Designing a nanobody against a methylated-DNA methyltransferase

The target is methylated-DNA--[protein]-cysteine S-methyltransferase from an unclassified Candidatus Omnitrophota bacterium.

Target sequence: MFEVPQQPVFFDFVKTPFGVFRIGATQTGVASIDFPRRWRVPKFRDKATRQVRGILKRTKDYLKYFSSRKSSPRNEPQIDWHFFTSFEERILRTLKKVPSGSVISYSALAKRAGIPRGARAVGNALNRNPIPILIPCHRVIRKNQDLGGYRMGHHWKQKLLKLEGFEVKV

Starting nanobody, numbered sequentially along the chain: QVQLVESGGGLVQAGGSLRLSCAASGITFSISDLAWYRQDPGKQRALVARIDSGGITDYDDSVKGRFTISRDNAKNTVHLQMNSLKPEDTAVYYCNAKAGFPRGIYWGQGTQVTVSS

Co-folded model of the target and the binder:
Amino acid sequence: MFEVPQQPVFFDFVKTPFGVFRIGATQTGVASIDFPRRWRVPKFRDKATRQVRGILKRTKDYLKYFSSRKSSPRNEPQIDWHFFTSFEERILRTLKKVPSGSVISYSALAKRAGIPRGARAVGNALNRNPIPILIPCHRVIRKNQDLGGYRMGHHWKQKLLKLEGFEVKV
Amino acid sequence: QVQLVESGGGLVQAGGSLRLSCAASGITFSISDLAWYRQDPGKQRALVARIDSGGITDYDDSVKGRFTISRDNAKNTVHLQMNSLKPEDTAVYYCNAKAGFPRGIYWGQGTQVTVSS
């Protein structure tokens, strides 16, 4: 991103069987997905453009569909990559290619992304992923089927993998 | 707190050189994308040069061959060597970092470069 691209982020909330997620989007795409917790949901929302409202709606539909044990919907919301470093974008775009029901090790992801450094740098980038689920960092595990870390907690990582039909030995 | 502090601006005659420096603190510099932007009077900020964490550089066509961006990860600094300066290069120059931690896009205060004919 070589311009001065200060786009406002608009937030909304979506009820799912897992609880209420907070989602954020810009005119370019999804900027964040925040896992359920005690949200203070405002009665008034910021006025978003039609384009931003469309992205938020697609994101809500995606999360509802995903949470109800269905496969990923065909009309995934686009992601705003503007806030990602070149390093993060390379890793996370590569990760998006790992399909539901599959996993990849940290070192294998690093190798596939063409990163000369090893799994530690990849792990740091995954830990800072602001758009979990849509960017499926939960699908990255250690080689011995050890789950490894997950910013939202081990329970969430295990739940998401189980939902996708992957059985994890803990 | 994140800080980007530019230095090295000033007044120079056309054909001269300046070296801009930007000292970064409060970010993980080695994995960040760094850039220099400039803002002409009455215009939006425009990219001059960028350098990613792997050292890959890119330049606006108007400065290619005259300006060189570099980074020193040991000192957390990014530099812009500006040679063969023209009056058209007169602008406020801003250091920019796109950081993975803390995530965000950060700007310096700007440093004035004035090239006299």

All structures here are predictions, and effects on binding are computed from their interfaces rather than measured.

Round 1. What does G54L do in the nanobody's CDR2?

Result: It is predicted to bind better and becomes the working design. Gly54 has no lasting contact, whereas leucine rests against the target's Phe87, plausibly covering a hydrophobic surface. The binder's framework Leu47 also gains a backbone hydrogen bond with target Met1.

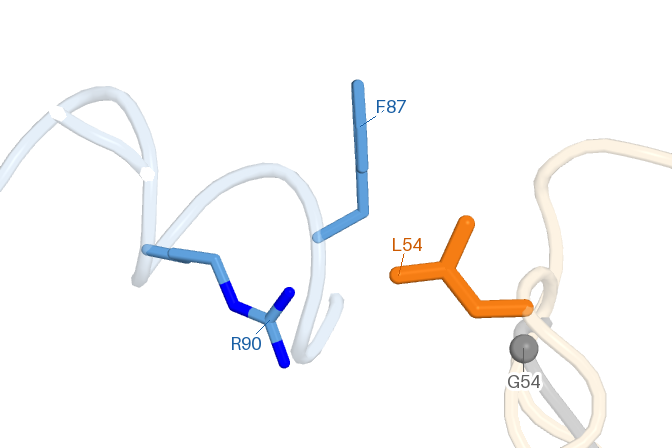
G54L near Phe87 and Arg90, with the old side chain gray, the new one orange and target residues blue. The close-ups each come from a single predicted structure, whose polar contacts are dashed; the description keeps to bonds found in a majority of the models.

Round 2. How does R103T fare in CDR3?

Result: Predicted binding is far worse. Arg103 hydrogen-bonds to the backbones of target Phe83 and Arg128, forms a salt bridge with Glu88, and lies against Phe83, Phe84 and Pro130. Threonine probably lacks the reach and charge for this, and no reliable complex emerges.

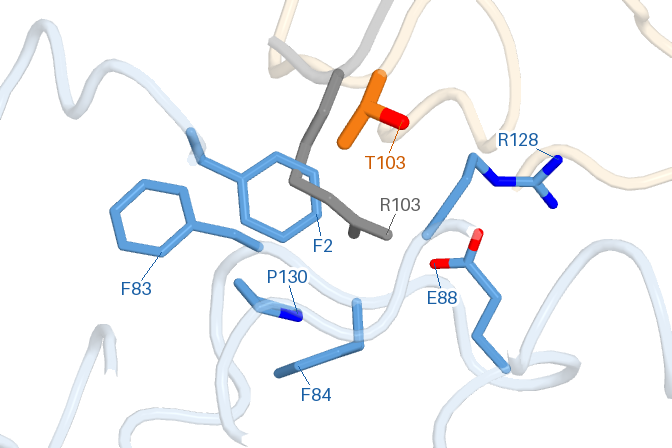
R103T with target Phe83, Phe84, Glu88, Arg128 and Pro130.

Round 3. What follows from K98F, also in CDR3?

Result: The mutant is predicted to bind far worse. Lys98 hydrogen-bonds to the backbone of target His82 and touches Phe83. A phenyl ring cannot donate that bond, which may explain why the binder's placement becomes uncertain.

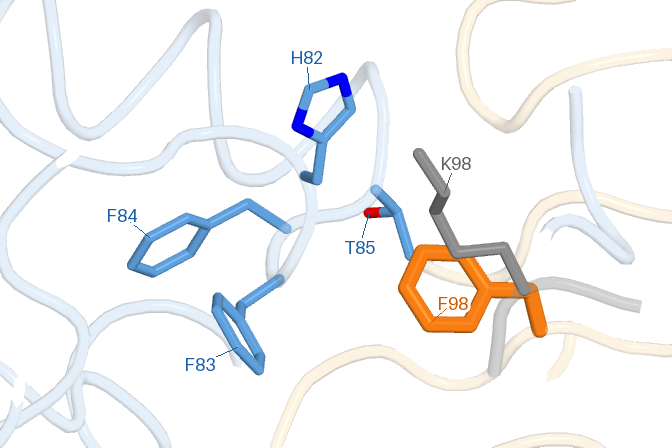
K98F beside target residues His82 to Thr85.

Round 4. What is the effect of D33S in CDR1?

Result: It is predicted to bind far worse. Asp33 sits against target Thr85 and hydrogen-bonds to both backbone and side chain of Ser86. The shorter, neutral serine presumably cannot reproduce this arrangement, and the modelled complex is unreliable.

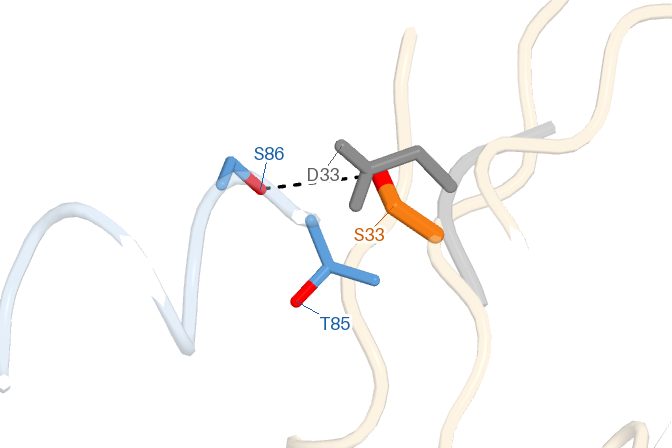
D33S beside target Thr85 and Ser86.

Round 5. How does L54S compare with the working design?

Result: Predicted binding is worse, so leucine stays. Serine trades the contact with target Phe87 for a hydrogen bond to Arg90, and the binder's Leu47 loses its bond to Met1. Nonpolar contact seems worth more here than a new polar one.

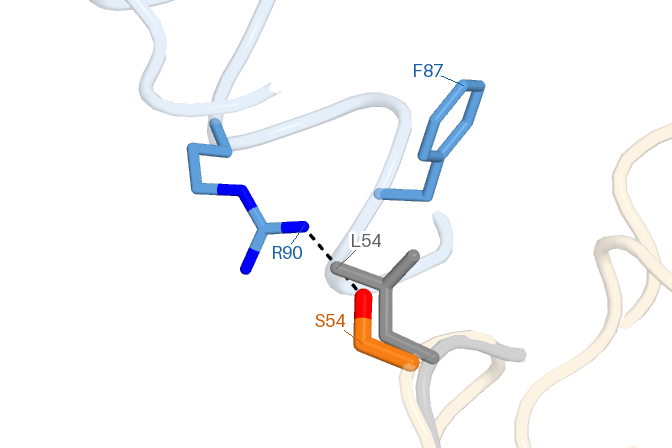
L54S near target Phe87 and Arg90.

Round 6. What happens with the charge reversal R103E?

Result: This design is predicted to bind far worse. No trustworthy arrangement remains to inspect, but glutamate would likely repel target Glu88 and cannot replace arginine's hydrogen bonds to the Phe83 and Arg128 backbones.

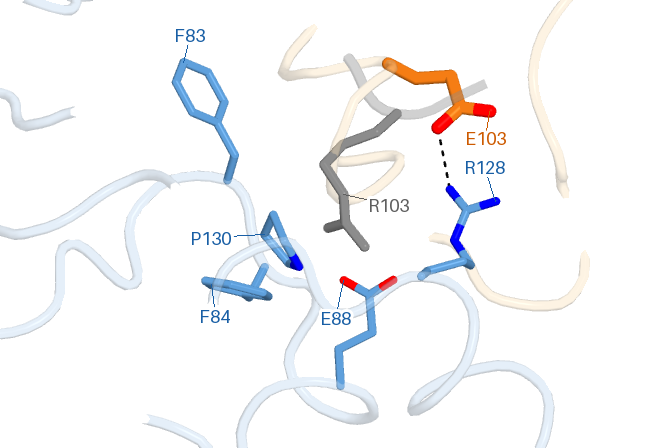
R103E with target Phe83, Glu88 and Arg128.

Round 7. And with R103K, which keeps the charge?

Result: Lysine, too, is predicted to bind far worse. It retains the Glu88 salt bridge, the Phe83 backbone bond and the nonpolar contacts, but misses the backbone of target Arg128. Elsewhere, binder Leu47 and Trp107 lose touch with target Met1 and Glu3. Arginine's branched guanidinium group apparently spans partners that a single amino group cannot.

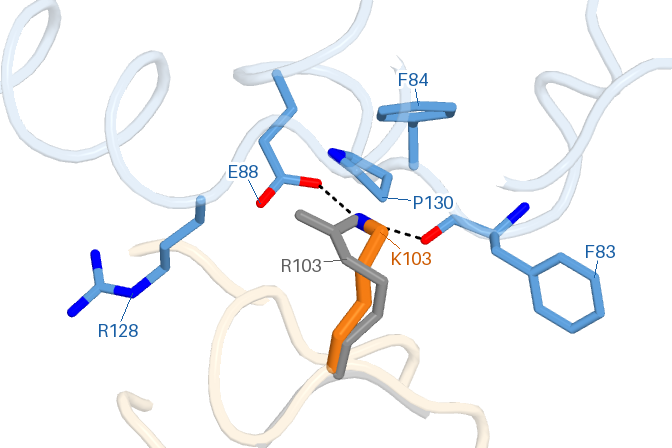
R103K with target Phe83, Glu88 and Arg128.

Round 8. What does G100I do in CDR3?

Result: It is predicted to bind far worse, with no dependable placement. Gly100 only grazes target Thr85, Glu88 and Arg128. A bulky, branched hydrophobic side chain may crowd this polar spot or distort the loop.

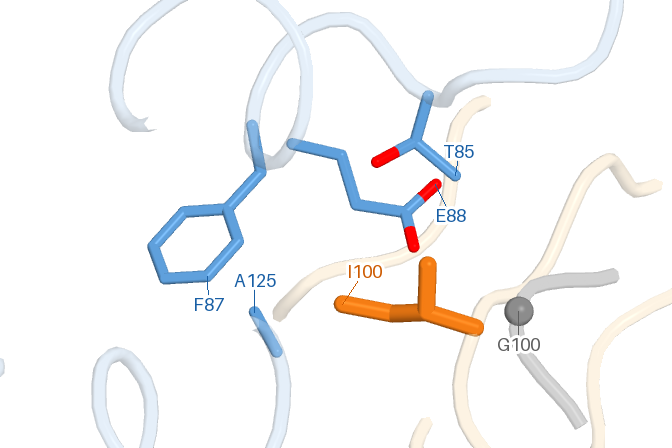
G100I near target Thr85, Phe87, Glu88 and Ala125.

Round 9. How does S32N fare in CDR1?

Result: Predicted binding is far worse, and the complex becomes uncertain. Ser32 merely brushes target Thr85, so its contacts do not explain a loss this large.

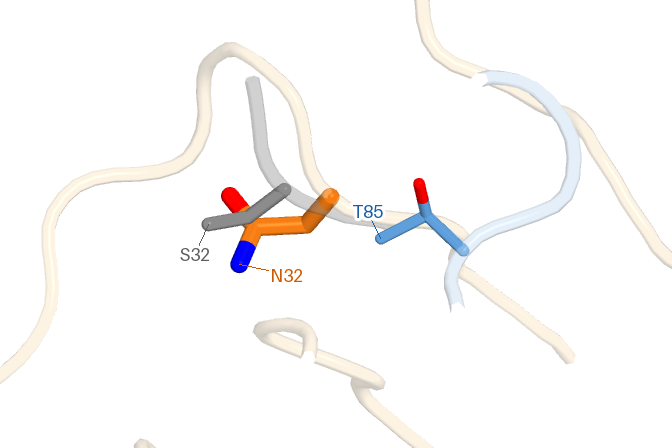
S32N beside target Thr85.

Round 10. What comes of F101Y in CDR3?

Result: The mutant is predicted to bind better and is carried forward, making the working design G54L+F101Y. Both rings lie against target Arg128, a pairing that suits an aromatic face and a cation. The added hydroxyl shows no new bond, and binder Lys98 and Arg103 lose some contact with Phe83, so the contacts leave the gain unexplained.

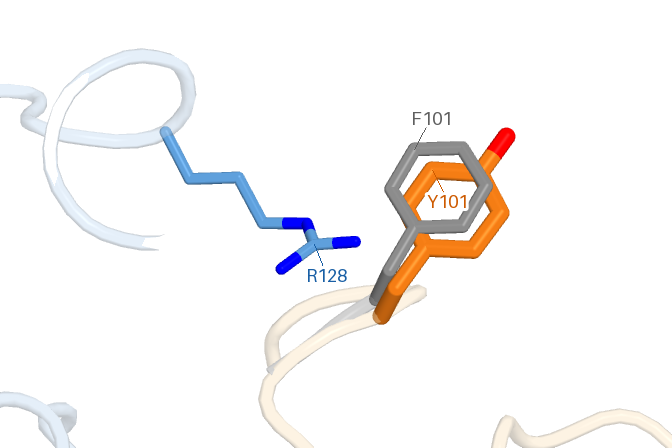
F101Y beside target Arg128.

Round 11. What is the effect of K98S?

Result: It is predicted to bind far worse, and the binder has no convincing position. Lys98 here touches target Thr85 and bonds to the His82 backbone. Serine can donate a hydrogen bond but is probably too short to make this one.

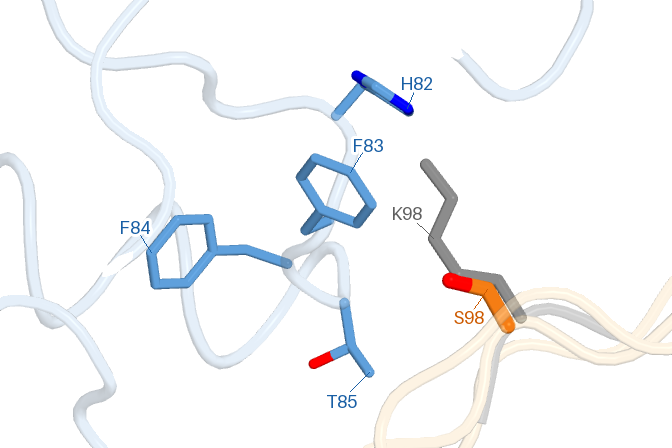
K98S beside target residues His82 to Thr85.

Round 12. How does R103Q perform?

Result: Predicted binding is far worse. Neutral glutamine keeps neither arginine's backbone bonds nor the Glu88 salt bridge, and makes no persistent contact. The binder shifts, and its framework Tyr37 and Arg45 leave target Glu3. New contacts, including binder Tyr101 with target Pro130, do not appear to compensate.

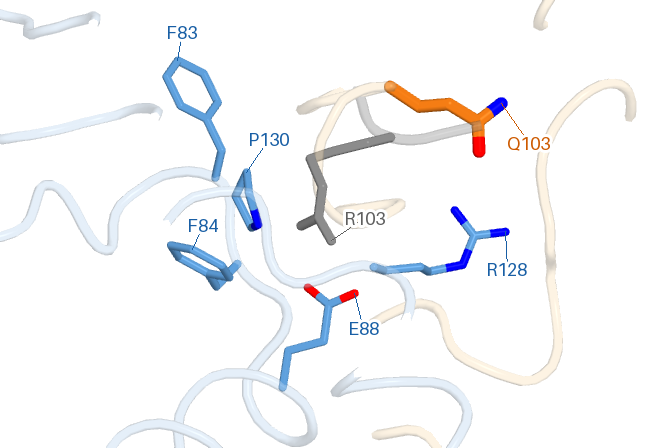
R103Q with target Phe83, Glu88 and Arg128.

Round 13. What does the reversion L54G do now?

Result: It is predicted to bind far worse. Leucine only skims target Phe87 and Arg90 in this model, while glycine makes no lasting contact, and binder Ala46 loses touch with target Phe2. The direction agrees with round 1, though these light contacts hardly account for the size.

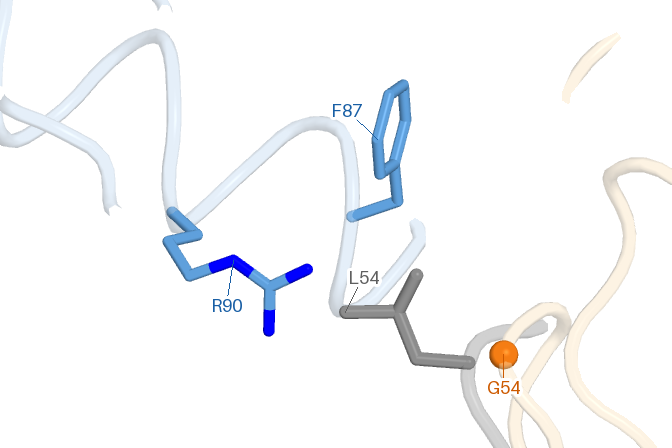
L54G near target Phe87 and Arg90.

Round 14. What happens when D33E lengthens the acidic side chain?

Result: The design is predicted to bind far worse. Glutamate keeps the contact with target Thr85 and the hydrogen bonds to Ser86, so no lost interaction explains this. The extra methylene may strain the fit.

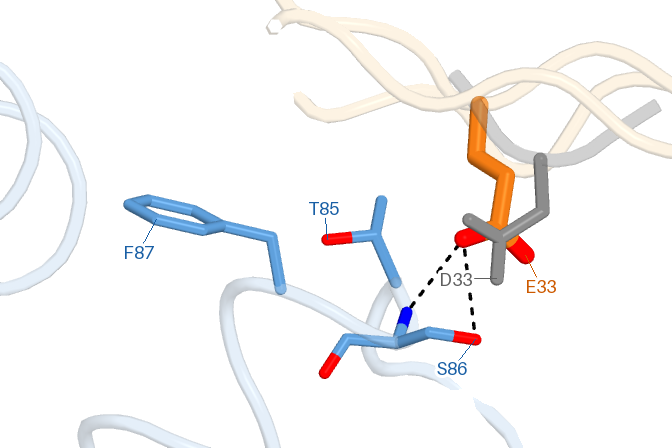
D33E beside target Thr85, Ser86 and Phe87.

Round 15. How does G100S fare?

Result: It is predicted to bind better and joins the working design. Where glycine makes only glancing contact, serine hydrogen-bonds to target Arg128, and binder Asp33 additionally settles against Ser86. Given isoleucine's outcome, this position seems to suit a small polar group.

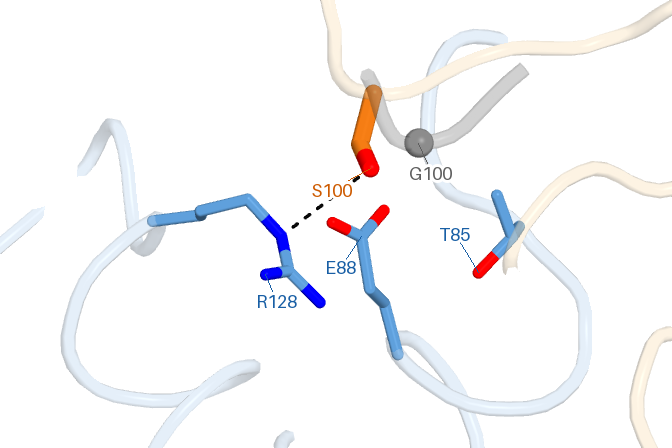
G100S near target Thr85, Glu88 and Arg128.

Round 16. What follows from R50G in CDR2?

Result: Predicted binding is far worse. Neither residue holds a contact with the target, so the interface offers no explanation. Arg50 might support the binder's own structure, and glycine might loosen it.

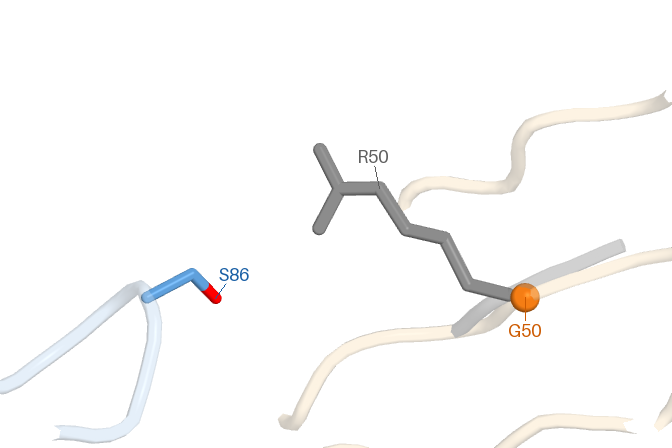
R50G with target Ser86.

Round 17. What is the effect of K98R?

Result: It is predicted to bind worse, so lysine stays. Arginine preserves the bond to the target's His82 backbone, but lies against Phe84 and Thr85 instead of Phe83 and Phe84. A long, positive donor may explain why it loses less than phenylalanine or serine, while its broader tip perhaps fits less neatly than lysine's.

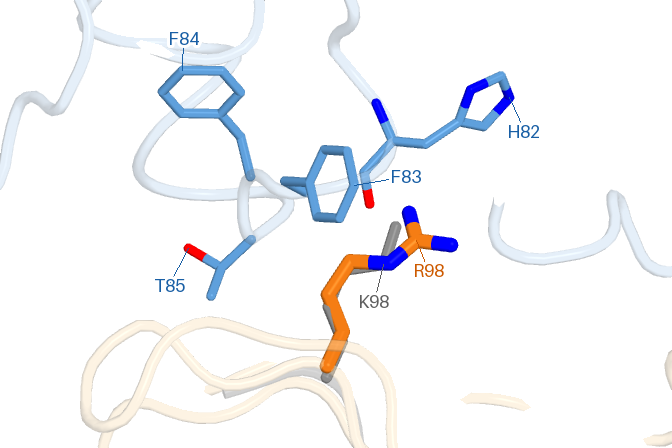
K98R beside target residues His82 to Thr85.

The best design overall is G54L+G100S+F101Y, which is predicted to bind far better than the starting nanobody, with a confidently modelled interface.

Final sequence: QVQLVESGGGLVQAGGSLRLSCAASGITFSISDLAWYRQDPGKQRALVARIDSLGITDYDDSVKGRFTISRDNAKNTVHLQMNSLKPEDTAVYYCNAKASYPRGIYWGQGTQVTVSS

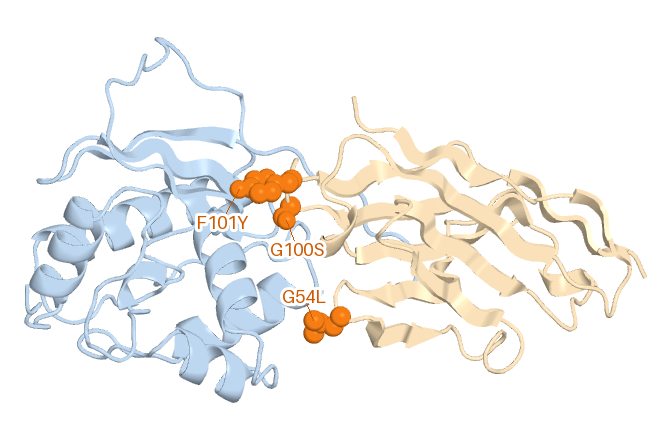
The final complex, with the target pale blue, the binder pale orange and the mutated side chains as orange spheres.

For this target, the predictions favor a binder that engages the stretch from His82 to Glu88 together with Arg128 and Pro130. Binder position 103 needs arginine to link Glu88 with the Phe83 and Arg128 backbones. Position 98 does best with lysine reaching the His82 backbone, and position 33 with aspartate bonding to Ser86. Around these, the models prefer hydrophobic leucine at 54 against Phe87, and small polar serine at 100 and aromatic tyrosine at 101 beside Arg128. The binder's framework Tyr37, Gln44 to Leu47 and Trp107 also hold the target's Met1 to Glu3, although no mutation tests them.

The predictions argue against bulk at 100, small residues at 54, and even conservative swaps at 33, 98 and 103. They also favor keeping the binder's Ser32 and Arg50, whose replacement is costly in the models despite little or no direct contact.